Researcher: The target is the single-stranded DNA-binding protein from Mammaliicoccus.

Target sequence: MLNKSVLVGRLTKDPAYFKKGDTIISTFCLAVERGYKSKEGNMVVDFIVCKAFGKLAYNIHQYTKKGQLIALTGQIQTRVYIKDDKKQYITEIICEMVCQQKLRQNS

Starting binder: ESIKMLYLRANIGAVEYREGDPEERKEGKKAIERFIKAVEERIEDMSEKDKRFYKAHAKKKKRILEIYQ

Predicted complex (target, then binder):
């Protein structure tokens, strides 16, 4: 089976970071433009939740911030929980590779 | 540098070239050209799946350079 995604977008906030024991997780939301505008003339944007583990998670936390342009590869995965006897699905991108636009110094 | 990383940098470069200021456009163009060159240099050593993927994406990046010149 195939499950691969490639995204380019901007961080909506600084990544959230969690470390407990050997578990290291970063979560962030990527604003990805669809390349067309709504009837009101506003760019149509998707807000995609991304998660990274381990060394990648540490590097994302250390070197990326709100507004930064990011390219990534990853897999679409779901989490499920039960609310009122119904399954609720949360969809996330689990990152495999991440590259950020290098920020210009003293400019 | 791996072809996959060059591909990701070129995807950032496409945004920079299309939408960036002159310095960003210059850096974006470099990233795109580096990816295209790497594909051309490495294509004969790739699997058939990778050949199709990277050849298609190199073509798309060449098109971006033409459109936003």
């Amino acid at each position: 089976m195939l499950n691969k995604s490639v995204l380019v977008g901007r961080l909506t906030k600084d990544p959230a970071y969690f470390k407990k024991g050997d578990t290291i997780i970063s979560t962030f939301c990527l604003a990805v433009e669809r390349g067309y505008k709504s009837k009101e003339g506003n760019m149509v944007v998707d807000f995609i939740v991304c998660k990274a583990f381990g060394k990648l998670a540490y590097n994302i936390h250390q070197y990326t911030k709100k507004g930064q342009l990011i390219a990534l590869t990853g897999q679409i995965q779901t989490r499920v929980y039960i609310k009122d006897d119904k399954k609720q699905y949360i969809t996330e991108i689990i990152c495999e590779m991440v590259c950020q636009q290098k920020l210009r110094q003293n400019s | 540098e791996s072809i996959k990383m060059l591909y990701l940098r070129a995807n950032i470069g496409a945004v920079e070239y299309r939408e960036g200021d002159p310095e960003e456009r210059k850096e974006g163009k470099k990233a795109i050209e580096r990816f295209i060159k790497a594909v051309e240099e490495r294509i004969e050593d790739m699997s058939e799946k990778d050949k199709r993927f990277y050849k298609a994406h190199a073509k798309k990046k060449k098109r971006i350079l033409e459109i936003y010149q």

Modeller: The structures, and every gain, loss or tie, are computational estimates rather than measurements.

Researcher: Suppose someone swaps in I12V on the binder. Would that be a predicted upgrade for binding?

Modeller: No, a large downgrade. I12, in the binder's first helix, rests against target L69, A71, C99, Q100 and Q101. With valine, the binder has no reliable placement. Valine is also hydrophobic but a carbon shorter, so it probably underfills this spot. The starting design remains the current lead.

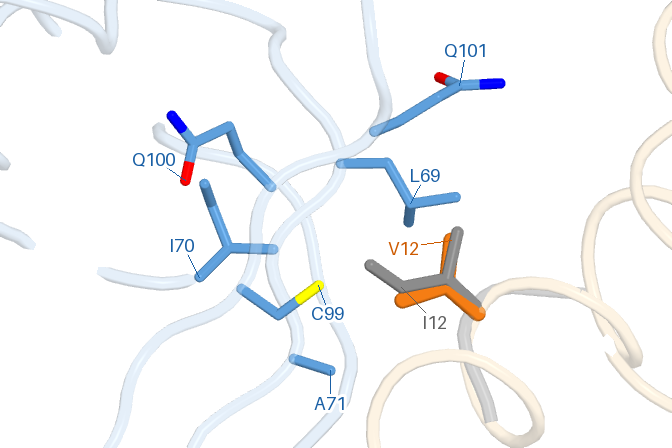
I12V overlaid on the earlier pose near target L69, A71 and C99, with the old side chain gray, the new one orange and target residues blue. Here and below, any dashes link polar atoms that lie close in one sampled model; some don't hold up in repeat predictions, and the text doesn't count them.

Researcher: If we make L8A/R9D/E23D, do we lose affinity?

Modeller: Yes, predicted affinity falls sharply, and the binder's position becomes uncertain. In the lead, binder L8 covers target A71, L72, T73, M97 and C99, while R9 touches target C99 and E23 touches target R104. Alanine removes most of L8's hydrophobic bulk, a plausible cause, but the changes can't be separated.

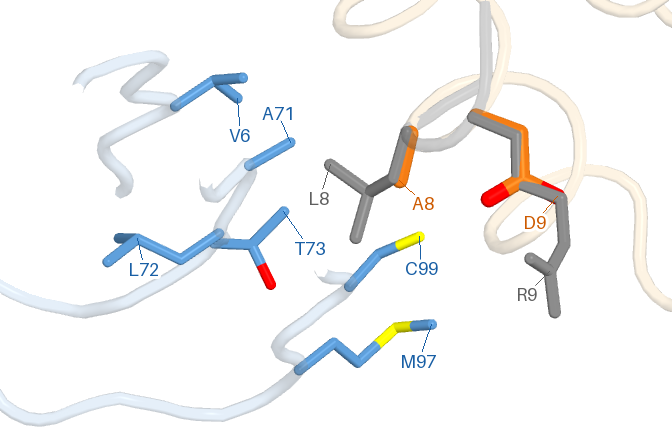
L8A and R9D overlaid on the earlier pose near target A71, M97 and C99.

Researcher: Does K4E/E24Q/K49R hurt binding?

Modeller: No, it is predicted to help. Binder position 4, in the first helix, keeps its contact with target M97, adds target T73 and forms a salt bridge with the target's own K4. Binder Q24 gives up glutamate's hydrogen bond to target Q101 and only grazes Q101 and R104, while binder R49 brushes target L2. The new charge pairing is an attractive explanation, though it isn't isolated. This candidate becomes the current lead.

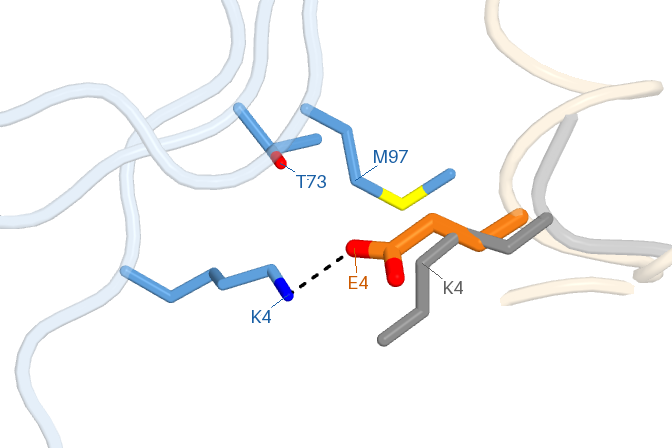
Binder K4E beside target K4, T73 and M97.

Researcher: Would swapping in E16Q be an upgrade?

Modeller: No, a predicted downgrade. Binder E16, further along the first helix, hydrogen-bonds to target Q101, whereas glutamine hardly reaches it. The side chains are similar in size, so the charged carboxylate may simply be the better hydrogen-bond acceptor. E16 stays.

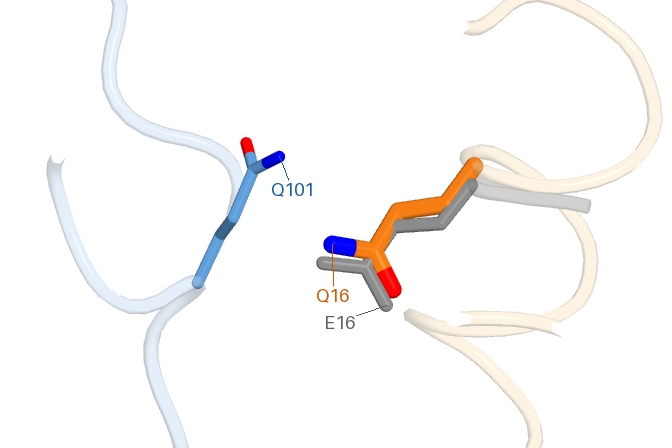
E16Q beside target Q101.

Researcher: If we make K30E, do we lose affinity?

Modeller: No, predicted affinity is kept. Neither side chain at this second-helix position makes lasting contact with the target, which may be why reversing the charge matters so little. The lead is unchanged.

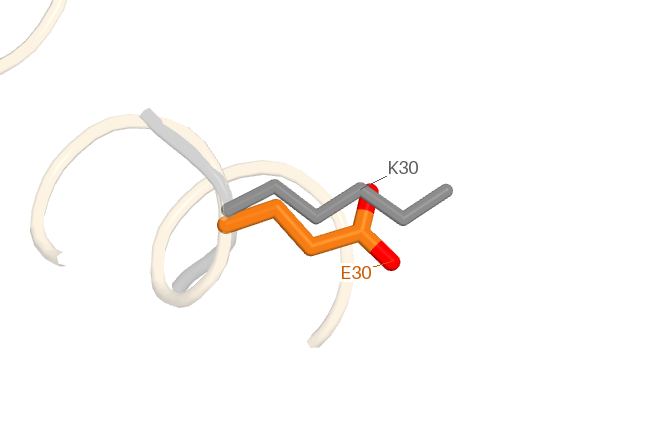
K30E, with no target residue close enough to draw.

Researcher: Does R9M/E16Y/R49M hurt binding?

Modeller: Yes, badly, according to the prediction. Binder M9 still touches target C99, and M49 loses arginine's faint contact with target L2. Binder Y16 lies against target L69, Q101 and L103, but the hydrogen bond to Q101 is gone. That loss may contribute, although the blame can't be divided.

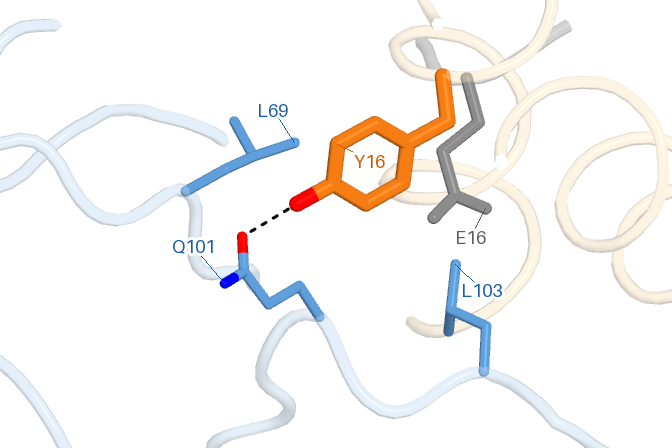
E16Y beside target L69, Q101 and L103.

Researcher: Suppose I12V goes into the current lead. Is it an upgrade there?

Modeller: No, again a large predicted downgrade. Isoleucine here contacts target L69, I70, A71 and C99 through Q101, and with valine the binder again fails to settle convincingly. The lead's other changes evidently can't compensate for the smaller side chain.

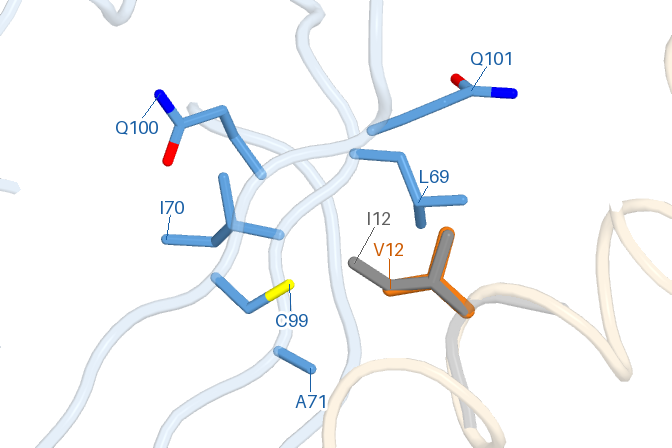
I12V overlaid on the earlier pose near target L69, I70, A71 and C99.

Researcher: If we make E4M/R9N/I12T, do we lose affinity?

Modeller: Yes, modelled affinity drops steeply, with no trustworthy bound arrangement. Methionine can't form binder E4's salt bridge with target K4, and asparagine shortens the side chain beside target C99. Threonine at binder position 12 is smaller and more polar than isoleucine. That fits the valine results, but any of these changes could contribute.

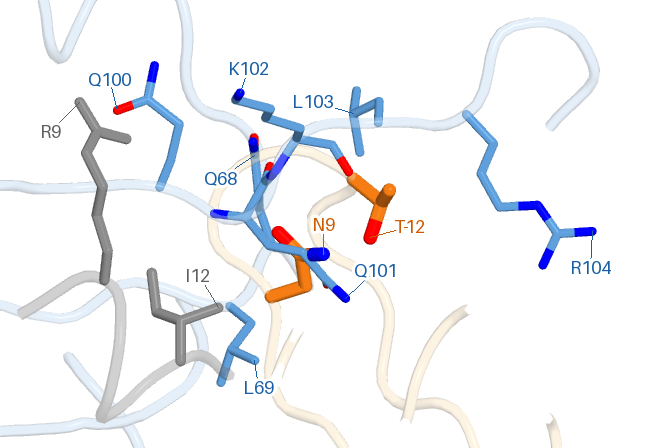
I12T and R9N overlaid on the earlier pose near target L69, Q100 and Q101.

Researcher: Does L8F/V15L/E16R hurt binding?

Modeller: Yes, it is predicted to hurt greatly, leaving the binder's placement unresolved. Binder L8 already sits against the target strands around A71 and M97, and V15 against target L69, so larger side chains might crowd them. Arginine also replaces the acceptor for target Q101 with a positively charged donor. Which matters most is unclear.

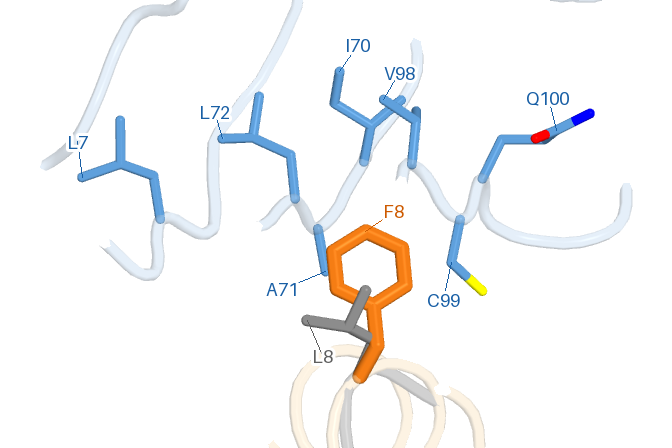
L8F overlaid on the earlier pose near target A71, L72 and C99.

Researcher: Suppose someone swaps in E4L/M5P/Y7R. An upgrade?

Modeller: No, a large computed downgrade, without a dependable model of the complex. Leucine can't pair with target K4. Binder M5 ordinarily lies on target M97 and C99, and proline could both remove that contact and disrupt the helix. Arginine puts a charge where binder Y7 meets the hydrophobic target V6. All are plausible liabilities, and the lead stands.

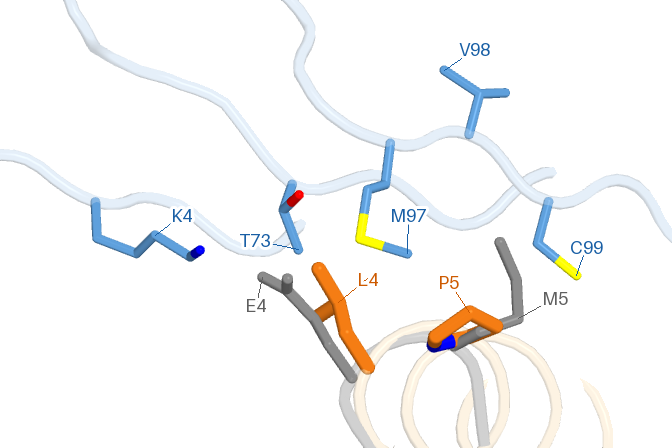
E4L and M5P overlaid on the earlier pose near target K4, M97 and C99.

Researcher: If we make N11L, do we lose affinity?

Modeller: No, we gain it in the prediction. Both asparagine and leucine at this first-helix position contact target V8, so the partner is the same. Valine's side chain offers no hydrogen bond to a polar amide, and leucine probably matches it better, besides favoring a helix. N11L joins the current lead.

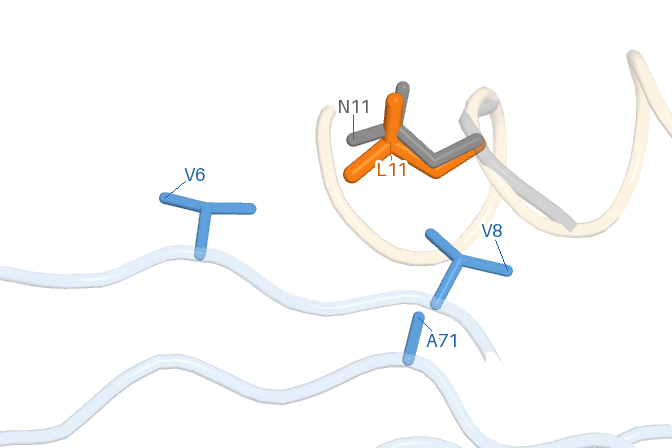
N11L beside target V6, V8 and A71.

Researcher: Does E44K hurt binding?

Modeller: Yes, predicted binding suffers greatly. This second-helix position has no persistent contact with the target before or after, so the contacts don't explain it. E44 stays.

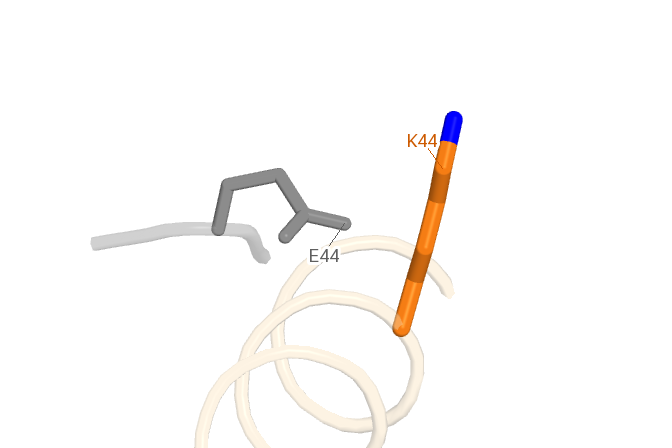
E44K, with the old binder overlaid on the new pose and no target residue close enough to draw.

Researcher: Would E16Y on its own be an upgrade?

Modeller: No, a predicted downgrade. Tyrosine meets target L69 and L103 but loses Q101. As with glutamine, the hydrogen bond disappears, and the added hydrophobic contact apparently doesn't repay it.

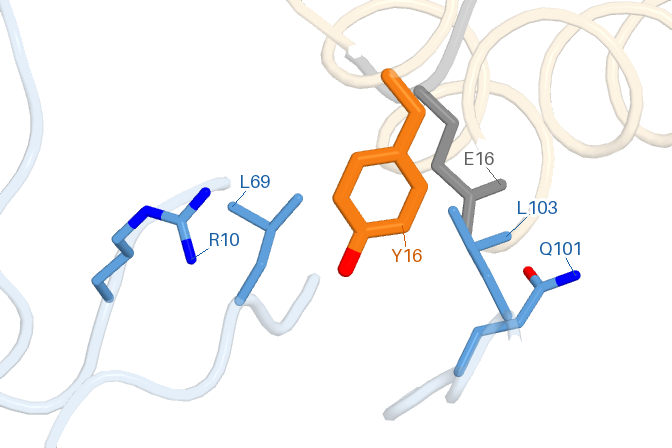
E16Y beside target R10, L69, Q101 and L103.

Researcher: If we make R9K, do we lose affinity?

Modeller: No, computed affinity holds about level. Lysine touches target C99 just as arginine does, and both are long and positively charged. With no clear gain, the lead keeps R9.

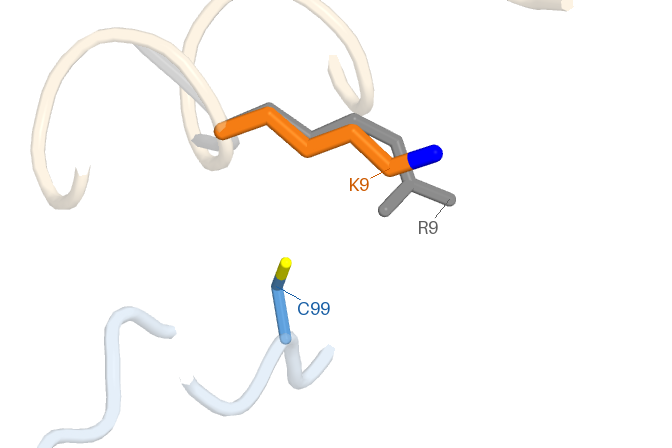
R9K beside target C99.

Researcher: Does E1M hurt binding?

Modeller: No, predicted binding is essentially unchanged. This residue sits in the loop at the binder's N-terminus and doesn't steadily engage the target in either form. The lead keeps E1.

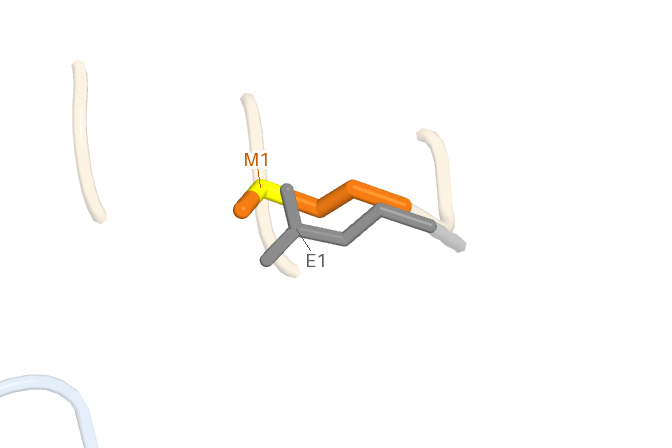
E1M, with no target residue close enough to draw.

Researcher: Suppose someone swaps in R9K/I43S/K62L. Is that an upgrade?

Modeller: No, the prediction is more of a wash. Binder K9 preserves the contact with target C99, while positions 43 and 62, in the second and third helices, make no regular target contact either way. None is carried forward.

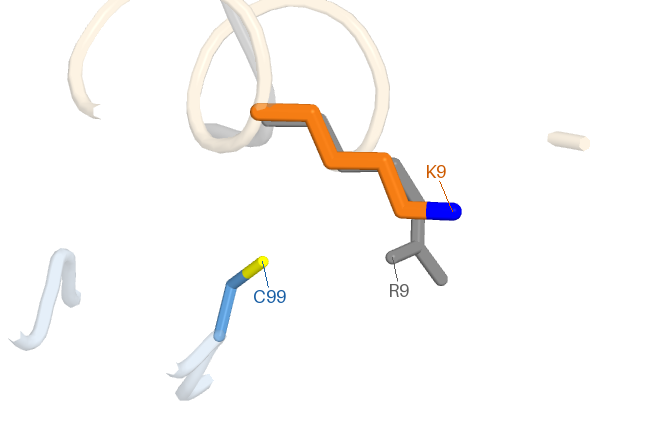
R9K next to target C99.

Researcher: If we make L65I, do we lose affinity?

Modeller: No, it is expected to stay about the same. This exchanges similar hydrophobic side chains in the third helix, and neither holds onto the target. L65 stays.

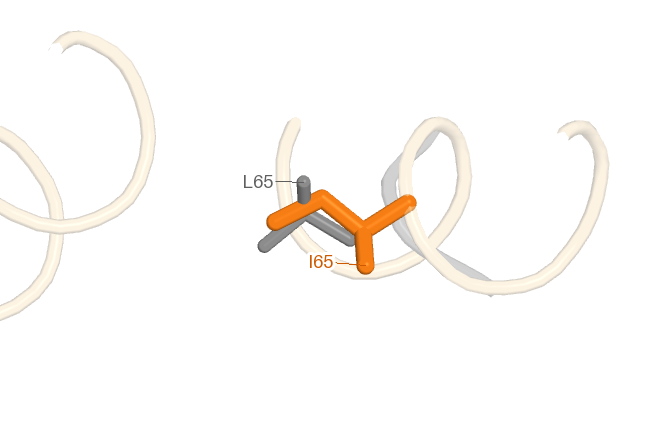
L65I, with no target residue close enough to draw.

Researcher: Does E1M/I36K/F53S hurt binding?

Modeller: Yes, it hurts predicted binding. None of these positions has a stable target contact before or after, and binder M5 even gains one with target V98, so the contacts don't account for the loss. E1M alone is neutral, which suggests that replacing hydrophobic I36 and F53, in the second and third helices, may unsettle the binder's fold.

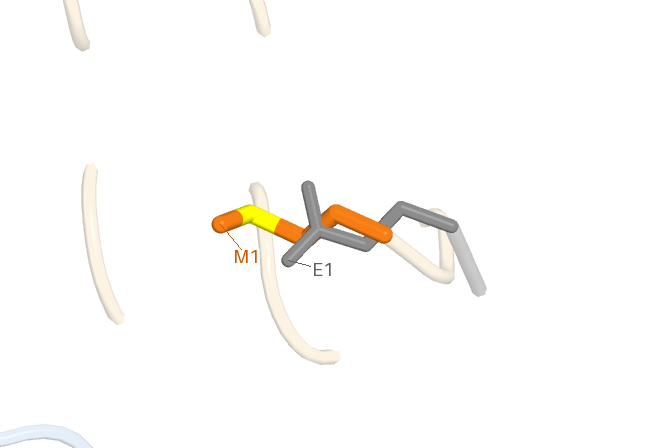
E1M, shown without target residues because none is close enough.

Researcher: Which design comes out best overall?

Modeller: The current lead, carrying K4E/N11L/E24Q/K49R. It is predicted to bind far better than the start, with a confidently modelled interface.

Its sequence is: ESIEMLYLRALIGAVEYREGDPEQRKEGKKAIERFIKAVEERIEDMSERDKRFYKAHAKKKKRILEIYQ

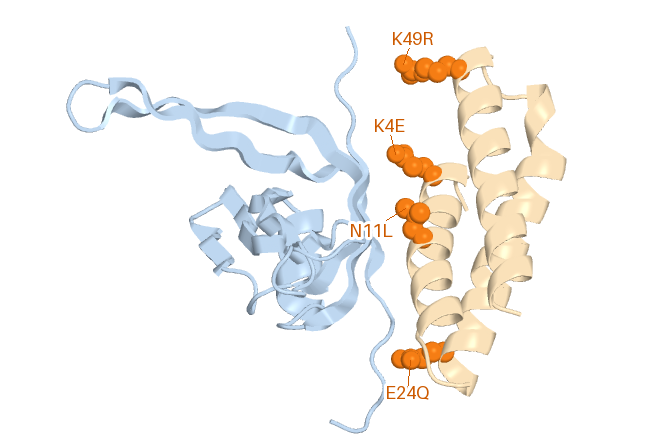
The whole final complex, with the target pale blue, the binder pale orange and side chains that differ from the start as orange spheres.

Researcher: What does this target want from a binder?

Modeller: The predictions favor a helix laying hydrophobic side chains across the target's strands. Binder L8 covers target A71, L72, T73, M97 and C99, and binder I12 meets target A71 and C99 through Q101. Around them, binder M5 lies on target M97 and C99, Y7 on target V6 and V15 on target L69. At binder position 11, leucine is favored over asparagine against target V8, while position 9 accepts arginine or lysine beside target C99.

Acidic side chains supply the polar contacts. Binder E16 hydrogen-bonds to target Q101, and binder E4 and D21 form salt bridges with target K4 and R104 respectively, though neither bridge is tested alone.

The predictions argue against shrinking binder I12, replacing E16 with glutamine or tyrosine, or making E44K. Resizing L8, putting proline in the first helix and making I36 and F53 polar also look risky, but that evidence comes only from combined changes.